# Designing a minibinder for an Actinomycetaceae HTH marR-type domain-containing protein

Target sequence: MDMENGVTTLDTELLVFGSVFAVANRLQRVLDAAMPEVTAKQWWLLATLSQFDEPPTLSELSKAADTSHQNTRQILDKLARKGFVTLVPDGADRRVSRVATTEKLDEWGRATEGQARDFMAQLYAGFTRKELIALGNGLMRLHDTLGHMTKEKE

Starting binder: MKKEIKKRIKEIVEEYFKELDEPPSPEHFKRIILLEIFMFGGSVTKEEIKQIEEDIKEFIKEAKQ

Computed backbone of the complex, before any changes:
């Protein structure tokens, strides 16, 4: 059956496709308004940085955060001025900079933990656990697909 | 590694294997766990990250049995 209105077949894929953009934009505005001292973009770079077991290079961090070297530098400069990160020369190659976190970042994290817990509880209050697991897994799989598409262009 | 983190890893892995036909990879579980720690003000050492990786592999093996 060919659905001229496209409700059943197209709406599922298009709902997800458009929702990624809409959710990301709205989440960024909400986080920028709610978090003290740190924007959503700054937070995401810090979250990405926390995934490394040793201080990454600028290039490694840019790649992991899915953003350009230029954008990464701009965010890191702001974070460094706030005292949340430092840029240090690599021990073996002084032309290479590595990104380290600071004690001030740890203090900020501890000070905002309660707000973070309350925000997450409010954000997902209307969801069942099963819904959240399915949504999270679907987004991870989509992110992987997009990553493969990026590598094929390179 | 704190017993609380290891218990949390086990719960997450078991629940995801129960609820999903295609459970996340070890790398995805690692990102989930490290993001949760960071979101709530925690940090982990290099040694703790390695222990988390090992615990994930252990619990995935157990969940497949």
């Amino acid at each position: 059956m060919d659905m001229e209105n496209g409700v059943t077949t197209l709406d599922t894929e298009l709902l997800v496709f458009g929702s990624v953009f809409a959710v990301a934009n709205r989440l960024q505005r909400v986080l920028d308004a709610a978090m003290p001292e740190v924007t959503a973009k700054q937070w995401w770079l810090l979250a990405t940085l926390s995934q490394f077991d040793e201080p990454p290079t600028l290039s490694e961090l840019s790649k992991a955060a899915d953003t350009s070297h230029q954008n990464t530098r701009q965010i890191l400069d702001k974070l460094a001025r706030k005292g949340f990160v430092t840029l240090v020369p690599d021990g073996a190659d002084r032309r290479v900079s590595r990104v380290a976190t600071t004690e001030k970042l740890d203090e900020w994290g501890r000070a905002t933990e309660g707000q973070a817990r309350d925000f997450m509880a409010q954000l997902y209050a209307g969801f069942t656990r099963k819904e959240l697991i399915a949504l999270g897994n679907g987004l991870m799989r989509l992110h992987d697909t997009l990553g493969h598409m990026t590598k094929e262009k390179e | 590694m704190k017993k609380e983190i290891k218990k949390r890893i086990k719960e997450i892995v078991e629940e995801y294997f129960k609820e999903l036909d295609e459970p996340p990879s070890p790398e995805h579980f690692k990102r989930i766990i490290l993001l949760e720690i960071f979101m709530f003000g925690g940090s982990v050492t290099k040694e703790e990250i390695k222990q988390i990786e090992e615990d994930i592999k252990e619990f995935i093996k157990e969940a497949k049995q």

All structures and outcomes here are computed rather than measured, so real binding may differ.

## Glu19Ile

What happens when the binder's Glu19, in helix 1, becomes isoleucine?

Prediction: Affinity is expected to rise. Glutamate touches the target's Ile133, whereas isoleucine packs against both Ile133 and Lys130. A nonpolar side chain probably suits Ile133 and the hydrocarbon stem of the lysine better. This mutant becomes the template, the best design so far, on which the next replacements are made and judged.

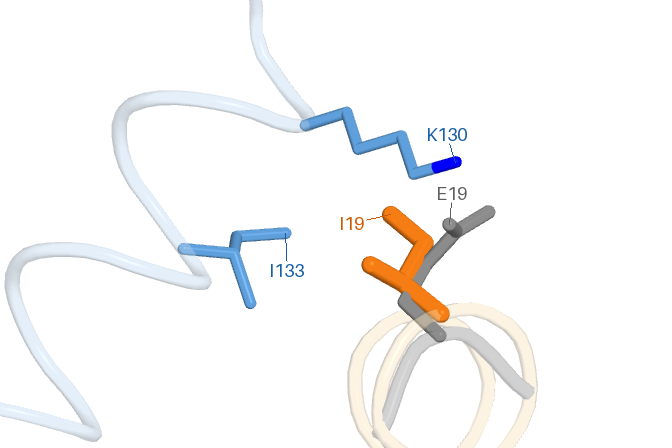
Glu19Ile beside target Lys130 and Ile133, with the old side chain gray, the new one orange and target residues blue. Only one of the repeated predictions is pictured each time, with dashes for its possible hydrogen bonds; a bond that most other predictions lack is treated as absent in the text.

## Glu15Arg

How does reversing the charge at binder position 15, in helix 1, affect the design?

Prediction: The mutant ranks far worse and is dropped. Glu15 forms a salt bridge with the target's Arg129. Arginine still packs against target Arg129 and Ile133, but puts two positive charges together, which likely accounts for much of the loss.

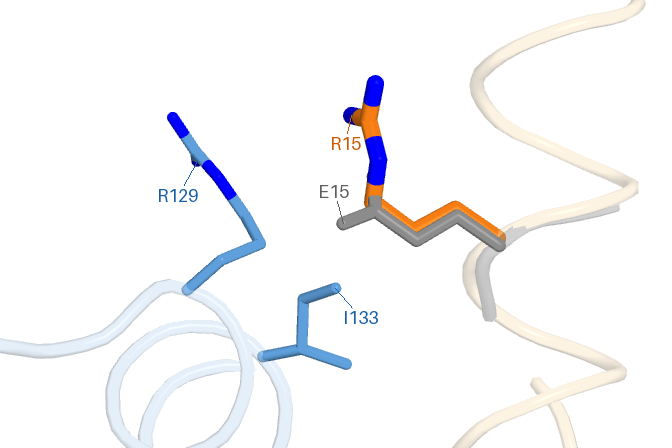
Glu15Arg with target Arg129 and Ile133.

## Tyr16Asp/Phe38Tyr

What follows from aspartate at position 16 in helix 1, together with tyrosine at 38 in helix 2?

Prediction: The pair is computed to be strongly unfavorable and is discarded. In the template, Tyr16 rests on target Ile133, and Phe38 on target Trp43, Leu46, Ala47 and Ser50. The mutant cannot be placed reliably on the target, so its contacts are unknown. Both replacements add polarity at largely nonpolar sites, and either could be responsible.

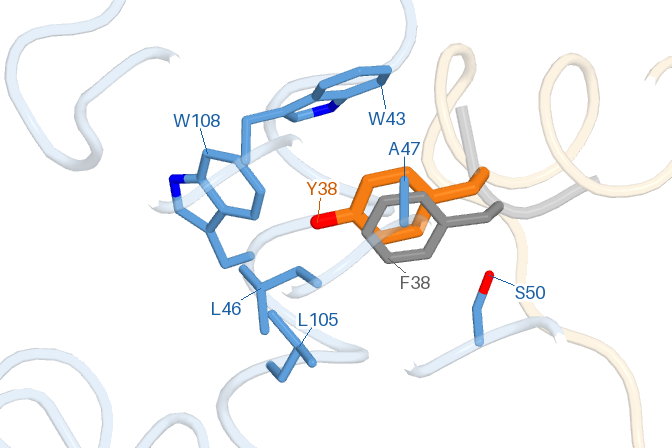
Phe38Tyr among target Trp43, Leu46, Ala47, Ser50, Leu105 and Trp108.

## Phe40Tyr

Does a hydroxyl on the binder's Phe40, in helix 2, matter?

Prediction: Affinity is computed to be about the same. Tyrosine keeps the packing against target Ala116 and Arg117, though not Glu113, suggesting that either aromatic ring can serve. The template keeps phenylalanine.

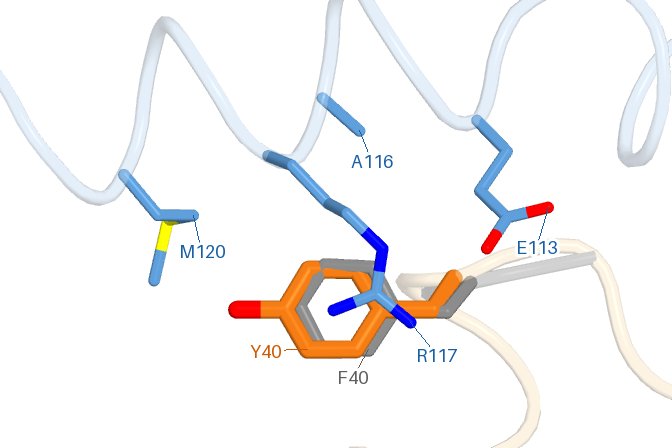
Phe40Tyr near target Glu113, Ala116, Arg117 and Met120.

## Leu20Asn

What does asparagine do in place of Leu20, in the loop after helix 1?

Prediction: It is expected to reduce affinity. Leucine spans target Ile133 and Asn137, while asparagine touches only Asn137. Small contact gains elsewhere apparently do not make up for the lost hydrophobic packing, and leucine stays.

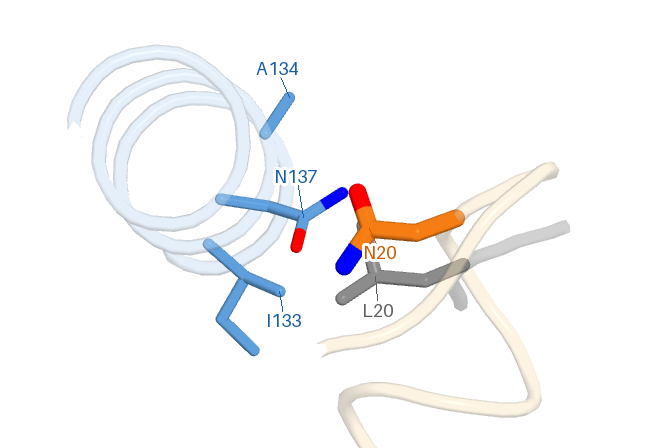
Leu20Asn with target Ile133, Ala134 and Asn137.

## Phe38Leu

How does leucine compare with the ring at binder position 38?

Prediction: It ranks far worse, so Phe38 remains. Of the target's Trp43, Leu46, Ala47 and Ser50, leucine reaches only Ala47. Along helix 2, binder Arg31 and Leu34 also lose their packing on target Gln51, and Leu35 on target Trp43. The ring seems to seat this whole stretch of helix.

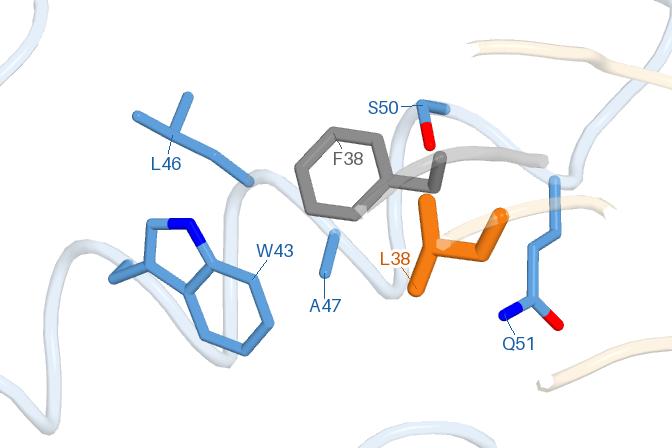
Phe38Leu beside target Trp43, Leu46, Ala47, Ser50 and Gln51.

## His28Met

What is the effect of methionine at position 28 in helix 2?

Prediction: The ranking is essentially unchanged. Histidine packs against target Met140 and hydrogen-bonds to target Asp144. Methionine keeps only the packing, so the hydrogen bond appears dispensable. The template retains His28.

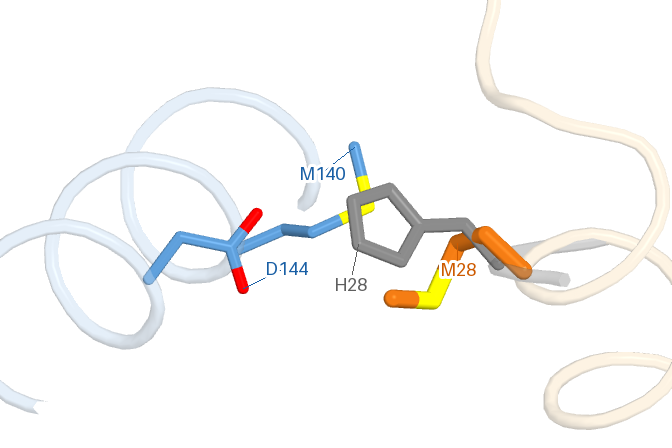
His28Met with target Met140 and Asp144.

## Ile49Lys

What happens when Ile49, in helix 3, becomes lysine?

Prediction: Predicted affinity is higher. Isoleucine lies against the target's Asp53, a charged partner for a nonpolar group. Lysine instead packs on target Phe52 and hydrogen-bonds to the backbone of Ser50 and Phe52. Its long, amine-tipped side chain plausibly suits the carbonyls exposed where this target helix ends. The template now includes Lys49.

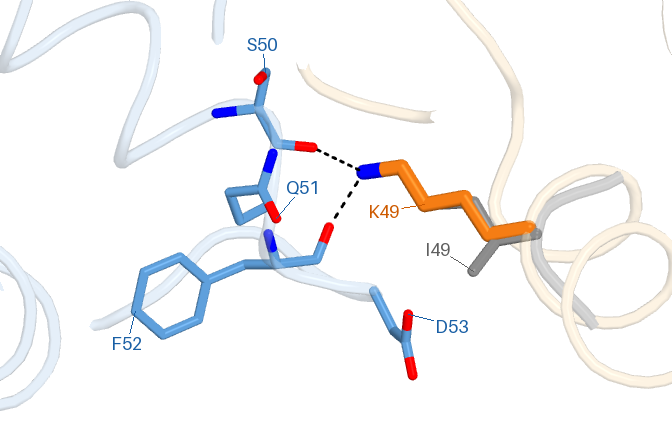
Ile49Lys near target Ser50, Gln51, Phe52 and Asp53.

## Tyr16His/Ile32Met

How does the binder fare with histidine at 16 in helix 1 and methionine at 32 in helix 2?

Prediction: Together they are expected to enhance affinity, and both are carried forward. His16 packs against target Ile133 as tyrosine does, and neither side chain at 32 touches the target consistently in this comparison. The contacts do not explain the gain, and neither replacement can be credited alone.

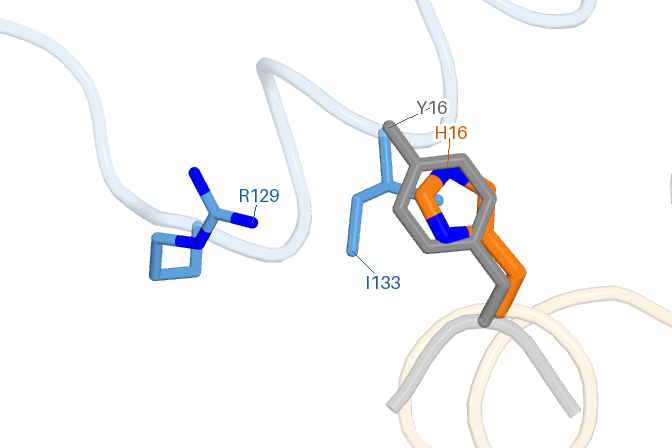
Tyr16His with target Arg129 and Ile133.

## Arg31Lys

Does it matter which basic residue occupies position 31 in helix 2?

Prediction: The exchange is computed to be neutral. Both residues pack against target Gln51 and hydrogen-bond to it through the binder's backbone, a bond that needs no particular side-chain tip. Arg31 stays.

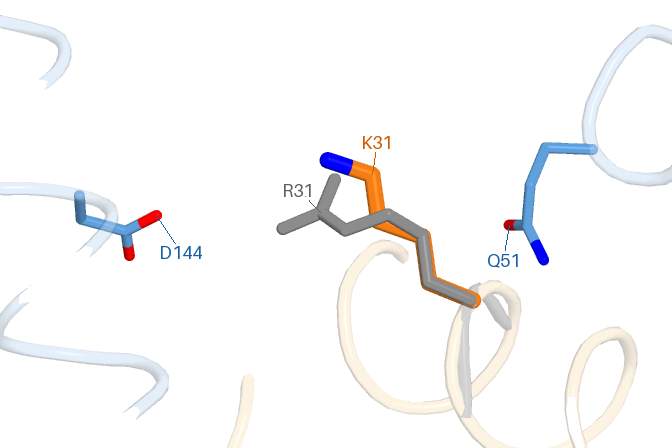
Arg31Lys near target Gln51 and Asp144.

## Leu34Phe/Lys46Glu

What results from phenylalanine at 34 in helix 2, combined with glutamate at 46 in helix 3?

Prediction: Predicted affinity is lower, and neither replacement is kept. Phe34 touches target Gln51 just as leucine does. Glu46, however, turns the lysine's salt bridge with target Glu54 into a meeting of negative charges. Repulsion is a plausible cause, although the bulkier residue at 34 may contribute.

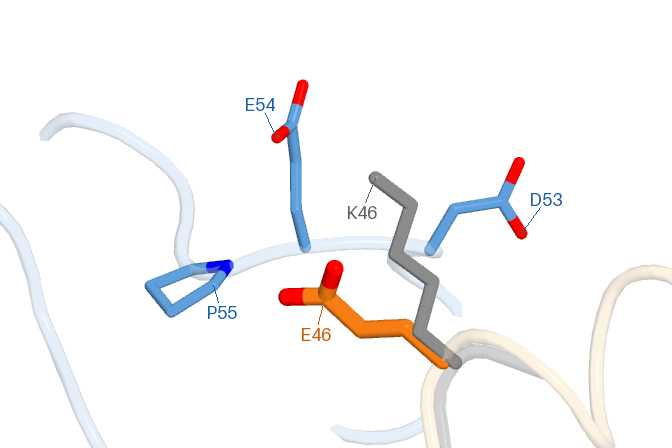
Lys46Glu beside target Asp53, Glu54 and Pro55.

## Phe40Asp

How does a short, acidic side chain perform at binder position 40?

Prediction: The mutant ranks worse and is set aside. Aspartate gives up the ring's packing on target Ala116, Arg117 and Met120, and sits near the like charge of target Glu113. Since tyrosine is tolerated, this site probably prefers a large, uncharged surface.

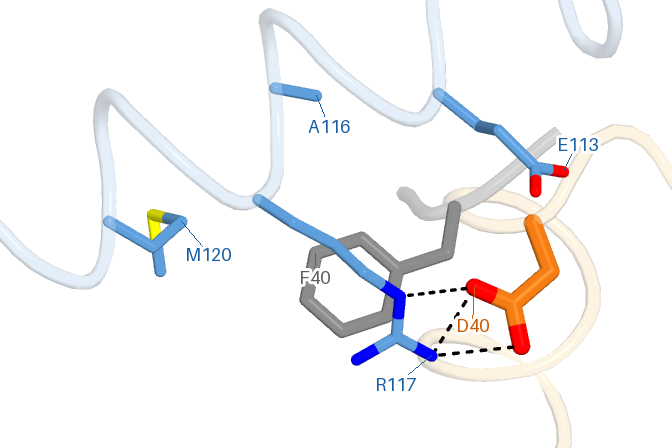
Phe40Asp with target Glu113, Ala116, Arg117 and Met120.

## Glu53His

What changes when the binder's Glu53, in helix 3, becomes histidine?

Prediction: Expected affinity holds steady. Histidine removes a negative charge near the target's Asp53 but forms no lasting contact of its own. The original repulsion may be weak, and the template is unchanged.

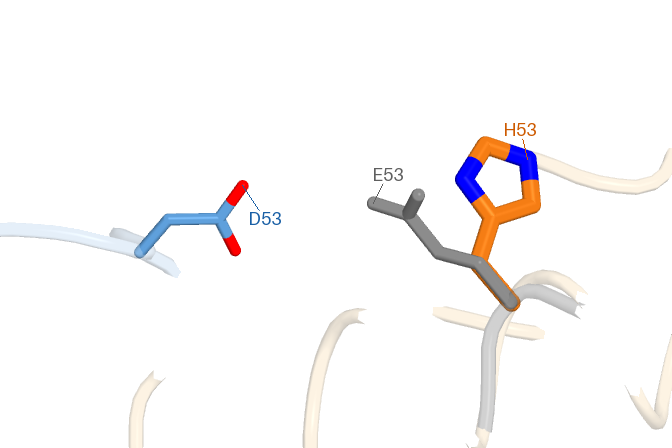
Glu53His near target Asp53.

## Phe38Ile

What does a branched isoleucine do at binder position 38?

Prediction: It is computed to be highly unfavorable, and Phe38 is retained. Isoleucine touches only target Ser50, losing Trp43, Leu46 and Ala47. Taken with the leucine mutant, this suggests that hydrophobicity is insufficient without the reach and flat shape of the ring.

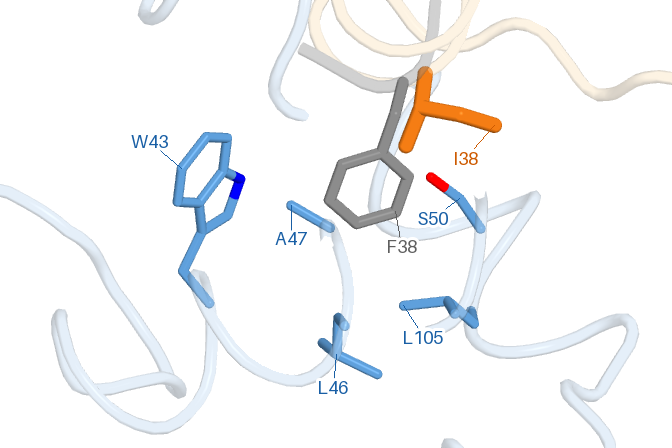
Phe38Ile among target Trp43, Leu46, Ala47, Ser50 and Leu105.

## His28Asp

How does the design respond to aspartate at binder position 28?

Prediction: It ranks about level with the template, which keeps histidine. Aspartate loses the hydrogen bond to target Asp144 but still touches target Met140. Three quite different side chains perform alike here, so the position appears permissive.

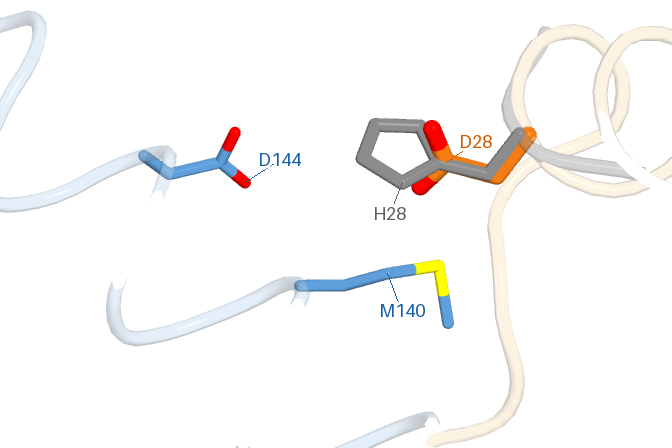
His28Asp with target Met140 and Asp144.

## Glu22Ala/Met39Gln

What is the effect of alanine at loop position 22, along with glutamine at 39 in helix 2?

Prediction: The combination is expected to reduce affinity and is not adopted. Glu22 forms a salt bridge with target Arg141, whereas alanine only grazes target Asn137. Gln39 keeps methionine's contacts with target Trp43 and Met120, but brings a polar amide to these hydrophobic residues. Either replacement, or both, could cause the decline.

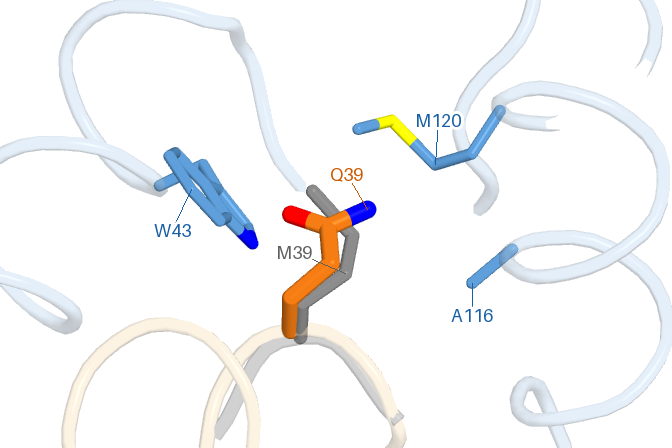
Met39Gln beside target Trp43, Ala116 and Met120.

## Ser43Lys

What happens when Ser43, in the loop between helices 2 and 3, becomes lysine?

Prediction: Computed affinity shows no clear change. Serine scarcely reaches the target's Asp106, while lysine packs against it and forms a salt bridge. The attraction may be offset by the cost of displacing water and restraining a flexible side chain. Ser43 stays.

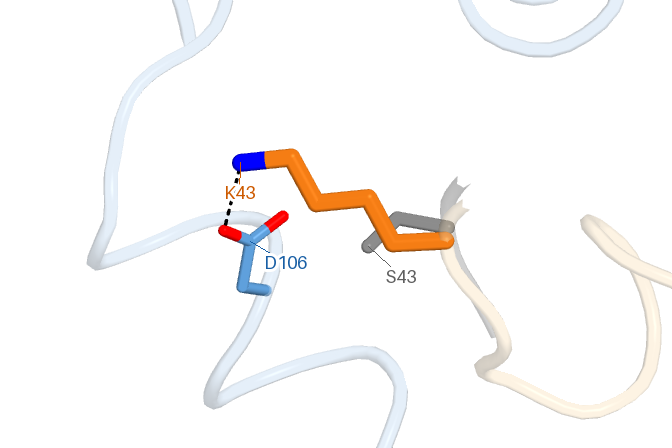
Ser43Lys with target Asp106.

## The final design

The best design overall is the template carrying Tyr16His/Glu19Ile/Ile32Met/Ile49Lys. It ranks far better than the starting binder, and its interface is predicted with confidence.

Final binder: MKKEIKKRIKEIVEEHFKILDEPPSPEHFKRMILLEIFMFGGSVTKEEKKQIEEDIKEFIKEAKQ

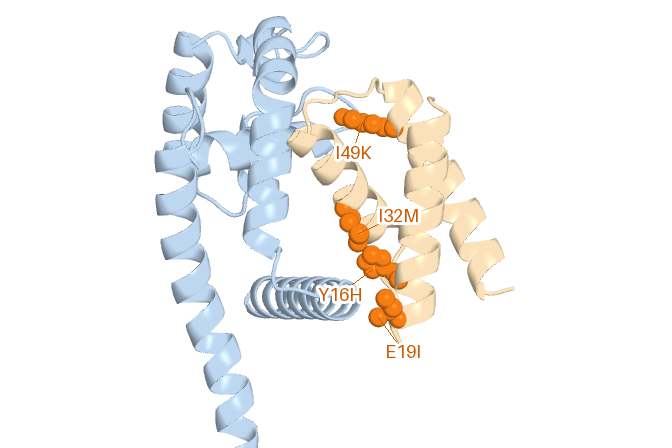
The final complex, with the target pale blue, the binder pale orange and side chains that differ from the start shown as orange spheres.

## What this target wants from a binder

The predictions favor phenylalanine at binder position 38, against target Trp43, Leu46, Ala47 and Ser50, and an aromatic ring at 40, against target Ala116 and Arg117. They also favor nonpolar residues at binder positions 19 and 20, covering target Ile133.

Around this packing, the modelled preferences are glutamate at 15, opposite target Arg129, and lysine at 49, reaching the backbone of target Ser50 and Phe52. The binder's His16 and Met32 are supported only as a pair. Its Glu22, Leu34, Met39 and Lys46 seem worth keeping, although each is replaced only in a double mutant. Binder positions 28, 31, 43 and 53 accept the replacements tried without predicted gain, even when a salt bridge is added.

Above all, the predictions argue against smaller aliphatic residues at binder position 38 and a positive charge at 15, followed by short polar or acidic side chains at 20 and 40.